Designing a minibinder for a Roadblock/LAMTOR2 domain protein

The target is a Roadblock/LAMTOR2 domain-containing protein, or possibly one domain of it. Its site combines a largely nonpolar helix with neighbouring loops and a strand.

Target sequence: MSPQTRSVENWTLQPLTDFVREASVRLVLVLTPSGQVLAQSGFSRAVDVMSAAALAAAIVATTGELARQLQQPPFAALSHQGPKHGFFLATFTSDRGTLAVLAVYDLDVSSLGLVQLFYEQLAADLKAASPKTTVPKQVLAADFERELTDSLNTLFGR

Starting binder, with 64 residues and two main helices: MSFEDLSPEGKEYLEELRDEALEGFKELKEYLKEKGYSPEIIREVLRMFAKSAQSEMLMIIAND

In silico complex, binder last:
């Protein structure tokens, strides 16, 4: 049974679902550089999504600064492989802004090559499906987001 | 849809998620402090955590 893909921006749902199936990844996130998660699959606890998204966004930020200091273009992708699992983190530009994809996969059933191949399809599909200049929905939902932000601020204040 | 429009089960789940997010936030903060990261880096990572927590809550509300 494939993990259920969940999304707050529906245009991401089908492309991510296809990616999870075709690349055989265990965990995936689609996020903004600020840590906003647009879609996810494979996580059992929401707090694990929060931690993974924050750390992935931080990796994107720090590798971007590294490229700048080395006077290189931004690195498009990062991969790391241990004995049993692989890690893939890549960014692409879309009309929705810069997006990052974090994928974790088991070396038993997948590979960096397979993940990279279907990531290219995912990025292309997300670019094609992404809304153009979609601020109107965010503007209309501003009070709703503010209510959630106030709830998060309460969390910080305990 | 707003928090007040959620089912009783949805409201209870979001309250549990808030508690989990607060605990996770504190754990990440202490971890980064223990590792000696600068206050600026710690603040930025925690802000990203808070943003992702907001996303998780929106995901629940959008799917209730």
């Amino acid at each position: 049974m494939s993990p259920q893909t969940r999304s707050v921006e529906n245009w991401t749902l089908q492309p991510l679902t296809d990616f999870v199936r075709e690349a055989s990844v265990r965990l995936v996130l689609v996020l903004t550089p600020s840590g906003q998660v647009l879609a996810q699959s494979g996580f059992s606890r929401a707090v694990d999504v929060m931690s993974a998204a924050a750390l992935a966004a931080a990796i994107v930020a720090t590798t971007g600064e590294l490229a700048r200091q080395l006077q290189q273009p931004p690195f498009a992708a990062l991969s790391h492989q241990g004995p049993k699992h692989g890690f893939f983190l890549a960014t692409f530009t879309s009309d929705r802004g810069t997006l990052a994809v974090l994928a974790v996969y088991d070396l038993d059933v997948s590979s960096l090559g397979l993940v990279q191949l279907f990531y290219e399809q995912l990025a292309a599909d997300l670019k094609a499906a992404s809304p153009k200049t979609t601020v109107p929905k965010q503007v209309l939902a501003a009070d709703f987001e503010r209510e959630l932000t106030d709830s998060l601020n309460t969390l910080f204040g305990r | 849809m707003s928090f007040e429009d959620l089912s009783p089960e949805g409201k209870e789940y979001l309250e549990e998620l808030r508690d989990e997010a607060l605990e996770g936030f504190k754990e990440l903060k202490e971890y980064l402090k223990e590792k000696g990261y600068s206050p600026e880096i710690i603040r930025e990572v925690l802000r990203m955590f808070a943003k992702s927590a907001q996303s998780e809550m929106l995901m629940i509300i959008a799917n209730d």

The binder's second helix supplies most of the starting contacts, lying against the target's M50, its S34 to V37 loop and its R6 to V8 stretch. Every structure and binding effect here is inferred by computation, and none has been observed. Each variant is compared with the baseline, the best design so far, and replacement positions always refer to the binder.

1. What happens with R to M at position 18, F to Y at 25 and Q to A at 54? Predicted affinity hardly moves, and the baseline stays. In the first helix, position 25 loses the target's F156; in the second, alanine cannot keep the hydrogen bond to the target's T149. Positions 18 and 54 now graze the target's L148. Neither lost contact seems essential.

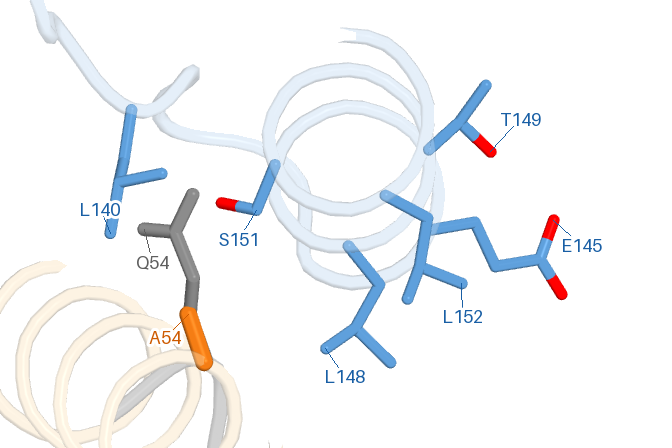
Q to A at 54 near target L148 and T149, with the old side chain gray, the new orange and target residues blue. In every panel, a dashed line is a polar contact in that particular model; the text goes by what most predictions agree on, which may be fewer bonds.

2. How about F to Y at position 25, M to A at 48 and M to I at 59? The variant is a poorer predicted binder and is set aside. Both methionines, in the second helix, had broad contacts: 48 with the target's S34, A54, A57 and A58, and 59 with its R6, S7, V8 and Q40. No reliable arrangement emerges, so new contacts cannot explain the drop.

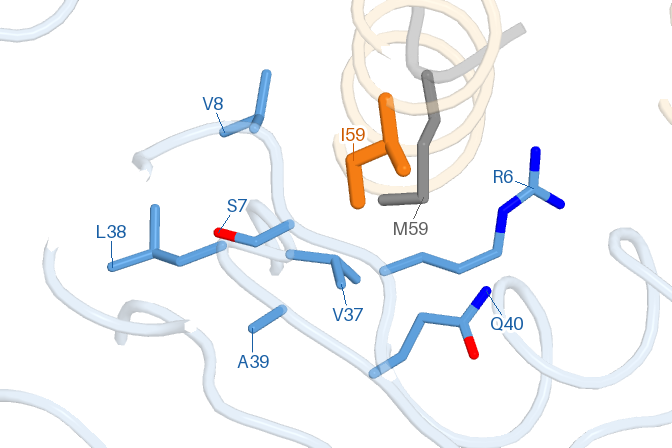
M to I at 59 near target R6, V8 and Q40.

3. And M to A at position 48, E to Q at 56 and M to I at 59? Predicted binding is stronger, giving a new baseline. The binder's A48 retains only the target's A54, while I59 holds the target's R6, V8 and Q40. Glutamine at 56 still lies against the target's A46, V49 and M50 and adds a hydrogen bond to its Q40. A neutral amide may suit this greasy spot, though the comparison with variant 2 also differs at 25.

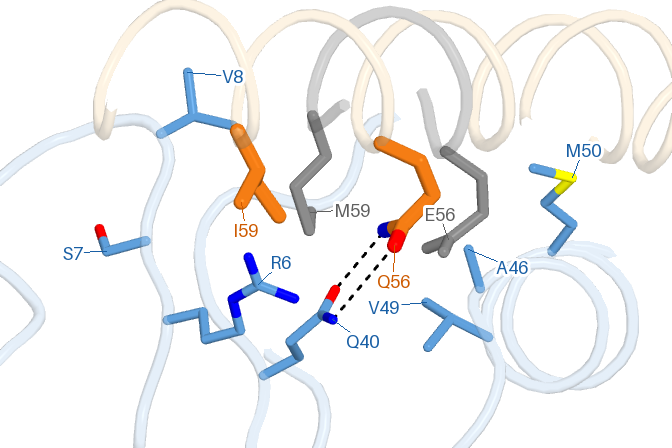
M to I at 59 and E to Q at 56, with target R6, V8, Q40 and M50.

4. What follows from Q to Y at position 54, L to V at 58 and I to W at 60? Predicted affinity falls, so none is kept. Tyrosine still touches the target's E145 but loses the hydrogen bond to its A141 backbone. The shorter valine keeps the target's V8 without reaching A141, and position 60 merely brushes the target's R6, as before. A lost backbone bond between the binder's S52 and the target's G35 may also matter.

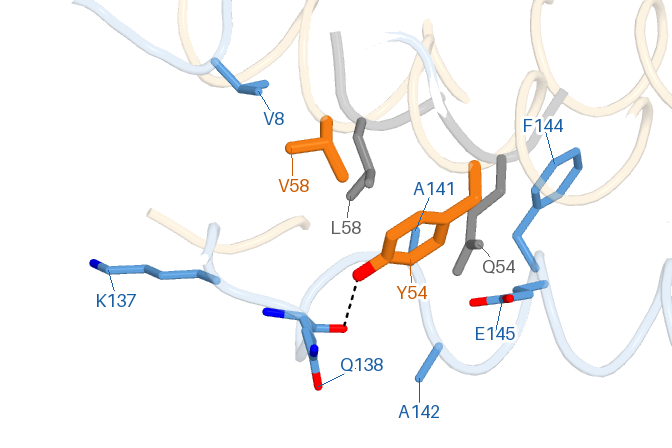
Q to Y at 54 and L to V at 58, with target V8, A141 and E145.

5. Suppose we make F to I at position 25, F to I at 49 and Q to F at 54? By the model, this variant is far less likely to bind, and it is dropped. The binder's F25 had rested on the target's L152 and L155, F49 on its M50, S51 and A54, and Q54 on its A141 and E145. The variant finds no dependable placement. Isoleucine may poorly replace the broad ring at 49, but all three replacements are suspects.

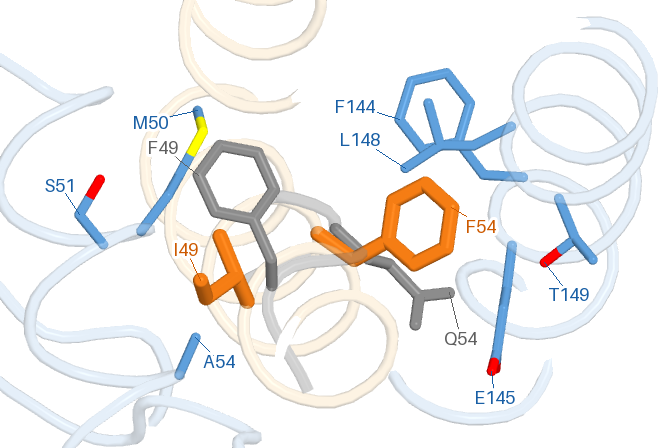
Q to F at 54 and F to I at 49, laid onto the baseline's pose near target M50, A54 and E145.

6. Where do F to Y at position 25, K to N at 51 and S to A at 52 lead? This variant is predicted to bind better and becomes the baseline. Tyrosine moves onto the target's F144. Asparagine gives up lysine's salt bridge to the target's E145 but hydrogen-bonds to its S34 backbone. Alanine keeps the backbone bond to the target's G35 and trades a hydrogen bond to M50 for nonpolar contact. Compact side chains plausibly suit this close approach to the loop.

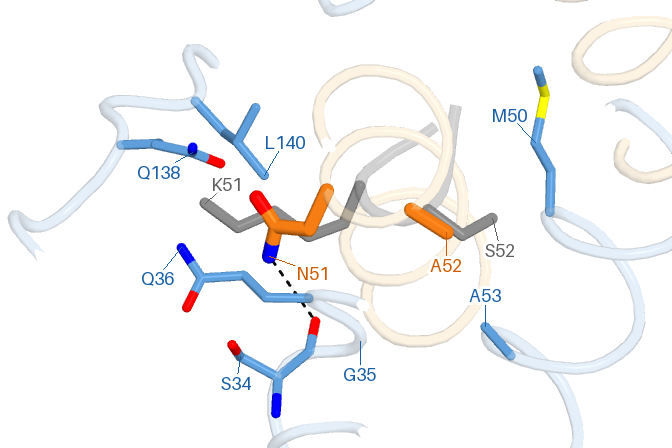
K to N at 51 and S to A at 52, with target S34, G35 and M50.

7. What about M to P at position 1, L to M at 46 and I to V at 61? Predicted affinity rises, and all three are carried forward. Position 1, at the chain's tip, and 46, in the second helix, make no lasting target contact before or after. Position 61 moves from the target's L155 to V139. These contacts do little to explain the gain.

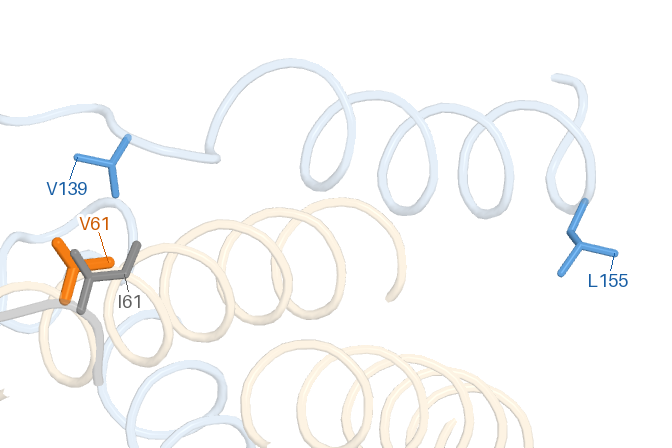
I to V at 61, with target V139 and L155.

8. How do F to M at position 3, L to Q at 14 and N to Y at 51 fare? Predicted binding is weaker, and the baseline stands. Positions 3, in the opening loop, and 14, in the first helix, lose touch with the target's L140. Tyrosine reaches the target's S34, Q138 and L140 but forfeits asparagine's backbone hydrogen bond. The binder shifts, perhaps because the ring is too bulky beside the loop.

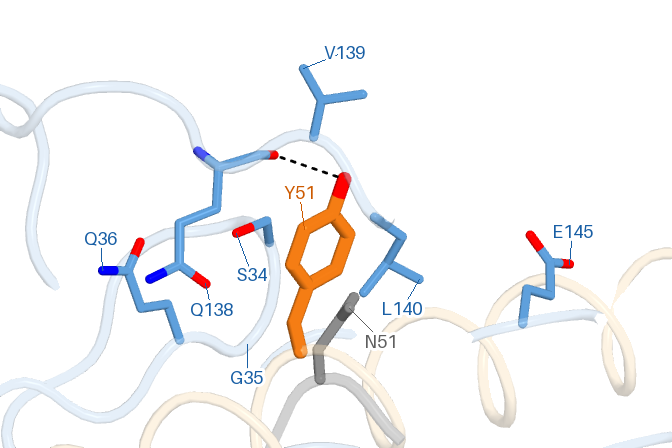
N to Y at 51, with target S34, Q138 and L140.

9. What comes of R to V at position 18, M to I at 46 and R to L at 47? The variant is predicted to bind about equally well and is not adopted. As the binder shifts, position 18 exchanges the target's F144 and a salt bridge to E147 for L148 and L152. The binder's L47 gains the target's A141, which I46 grazes. Gains and losses may cancel.

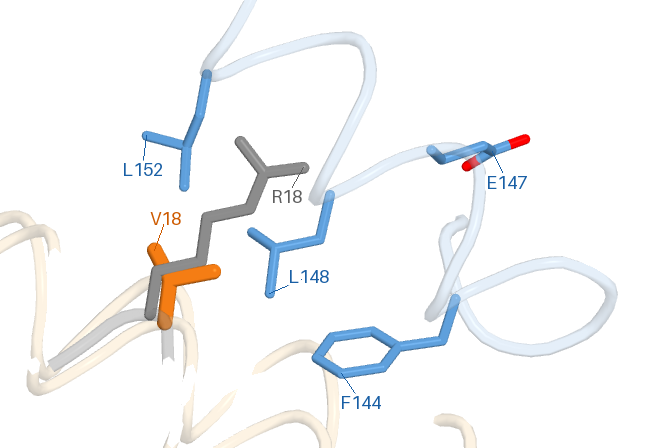
R to V at 18, with target F144, E147, L148 and L152.

10. Now R to H at position 18, Q to D at 56 and I to Y at 59? Predicted affinity falls steeply, and the variant is discarded. Histidine moves to the target's L148 and L152, as valine did without evident cost. Aspartate forms a salt bridge with the target's R6 but abandons Q40, A46, V49 and M50, and tyrosine also loses Q40. The binder shifts; aspartate may be too short to cover glutamine's patch.

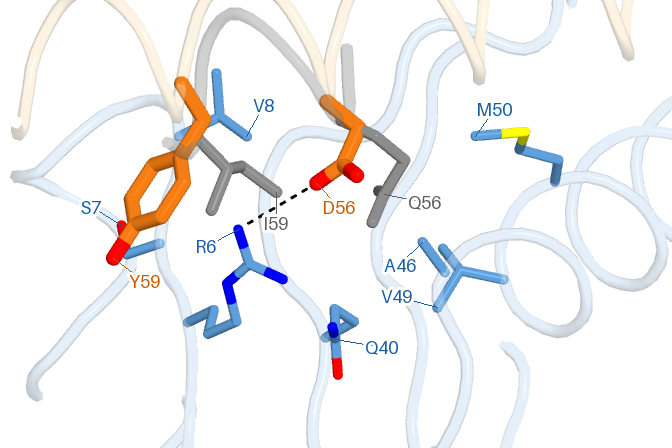
Q to D at 56 and I to Y at 59, with target R6, Q40 and M50.

11. What do F to Y at position 3, Y to E at 13 and V to I at 61 bring? Predicted binding is essentially unchanged, so the baseline remains. Position 13, in the first helix, swaps a faint touch on the target's A46 for a salt bridge with its R6. Position 3 moves from the target's L140 to F156, and 61 loses the target's V139, possibly offsetting the new charge pair.

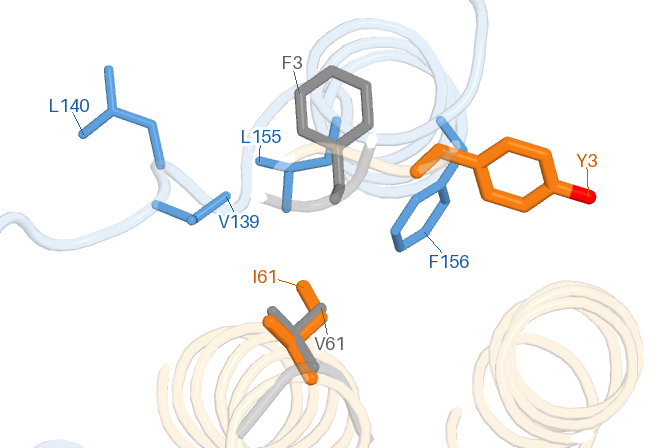
F to Y at 3 and V to I at 61, with target V139, L140 and F156.

12. How does the binder take I to M at position 42, A to R at 50 and A to D at 52? It is a much poorer predicted binder, with no trustworthy placement, and nothing is kept. Positions 42 and 50 had no stable target contact, whereas the binder's A52 sat against the target's G35 and M50. Forcing a charge into that tight space is a plausible cause, though not an isolated one.

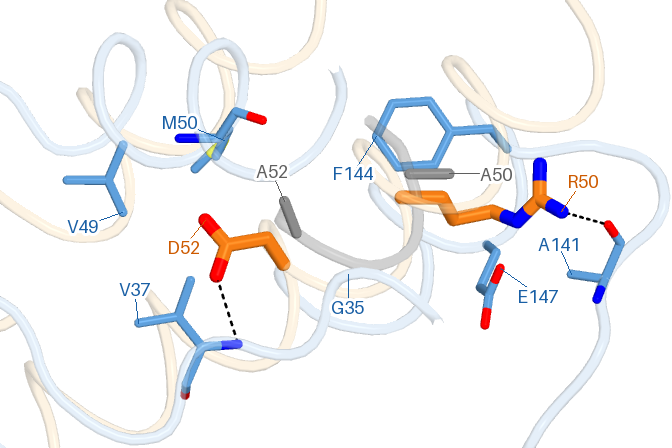
A to D at 52 and A to R at 50, with target G35, M50 and F144.

13. What of Y to E at position 13, L to V at 17 and V to T at 45? The variant is a better predicted binder and takes over as baseline. The binder shifts, and glutamate again pairs with the target's R6. Position 17 moves from the target's M50 to A46, while threonine keeps its A54 but releases L55. The binder's E20 gains a hydrogen bond to the target's V47 backbone. Since E13 came with no net gain in variant 11, the combination probably matters.

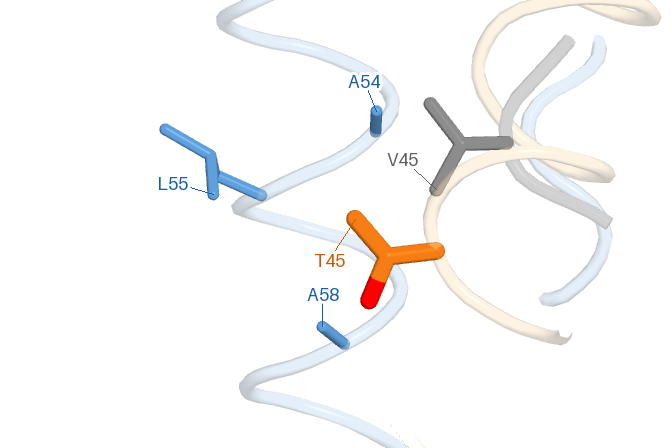
V to T at 45, with target A54 and L55.

14. And I to L at position 41, E to L at 44 and Q to R at 54? Predicted affinity stays level, leaving the baseline in place. None of these second-helix positions had a persistent contact. Now L44 rests on the target's A58 and A61, L41 skims its A58 and T62, and R54 brushes its V139. Extra contact at the rim apparently adds little.

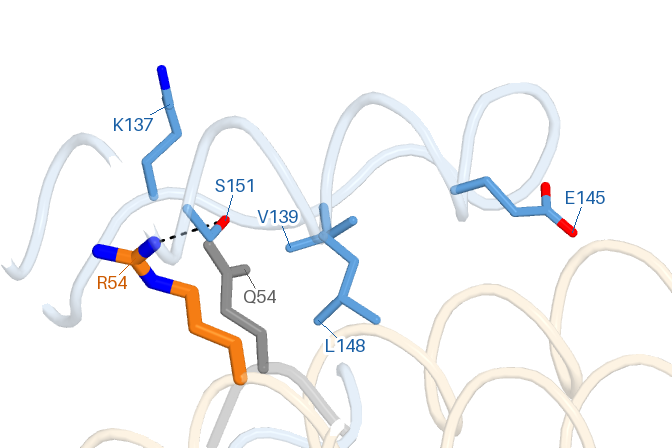
Q to R at 54, near target K137 and V139.

15. What results from S to I at position 2, M to I at 46 and A to W at 48? This variant is predicted to bind far worse and is left behind. Positions 2 and 46 pick up contacts near the target's C-terminus. Tryptophan spreads from the target's A54 onto S34, A57, A58 and A61, but the binder shifts, its T45 losing the target's A54 and its N51 losing G35. The large ring may act as a wedge.

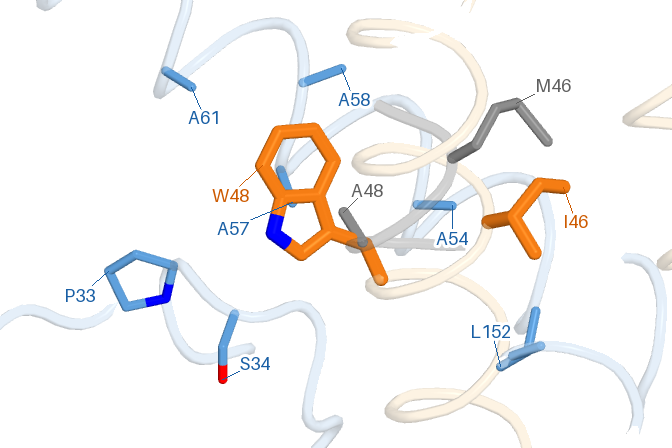
A to W at 48 and M to I at 46, with target S34, A54, A58 and L152.

16. How about E to M at position 20, A to L at 48 and Q to Y at 54? The model makes this variant less likely to bind, and it is not retained. Methionine touches the target's V47 but cannot keep glutamate's hydrogen bond, and tyrosine meets the target's K137. Leucine covers the target's S34, A54, A57 and A58, yet the binder's T45 and N51 again lose contacts, suggesting that bulk at 48 displaces its neighbours.

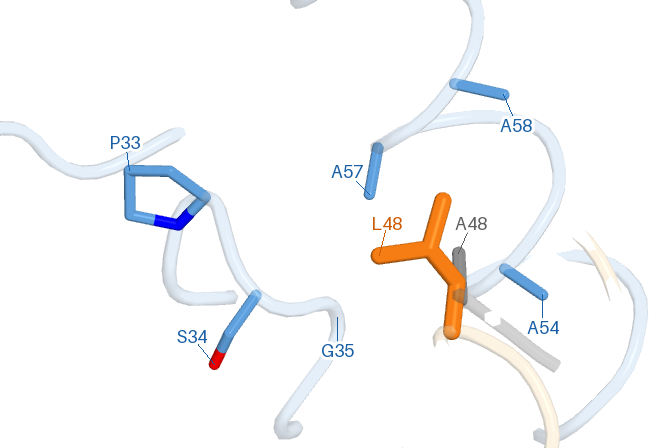
A to L at 48, with target S34, A54, A57 and A58.

The best design is variant 13, which also carries the replacements from variants 3, 6 and 7. It is a far better predicted binder than the start, with a confidently modelled interface.

Final sequence: PSFEDLSPEGKEELEEVRDEALEGYKELKEYLKEKGYSPEIIRETMRAFANAAQSQMLIIVAND

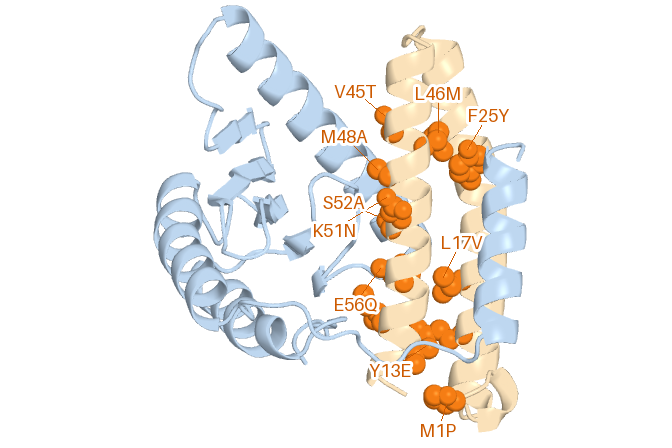
The final complex, with the target pale blue, the binder pale orange and side chains that differ from the start as orange spheres.

What does this target want? The predictions favor a nonpolar surround for its M50, supplied by the binder's A21, F49, A52 and A53. They favor compact residues along its S34 to V37 loop, where the binder's N51, A52 and S55 hydrogen-bond to the backbone, and alanine at 48 against its A54. A long neutral amide at 56 links the target's Q40 to its helix, while aliphatic residues at 58 and 59 cover its V8. On the first helix, glutamates at 13 and 20 engage the target's R6 and V47 backbone.

The predictions lean against bulk at 48 or 51, aspartate at 52 or 56, and losing the ring at 49, although each was tested only alongside other replacements. Contacts with the target's C-terminal stretch keep changing partners and look less dependable than a close fit around its M50.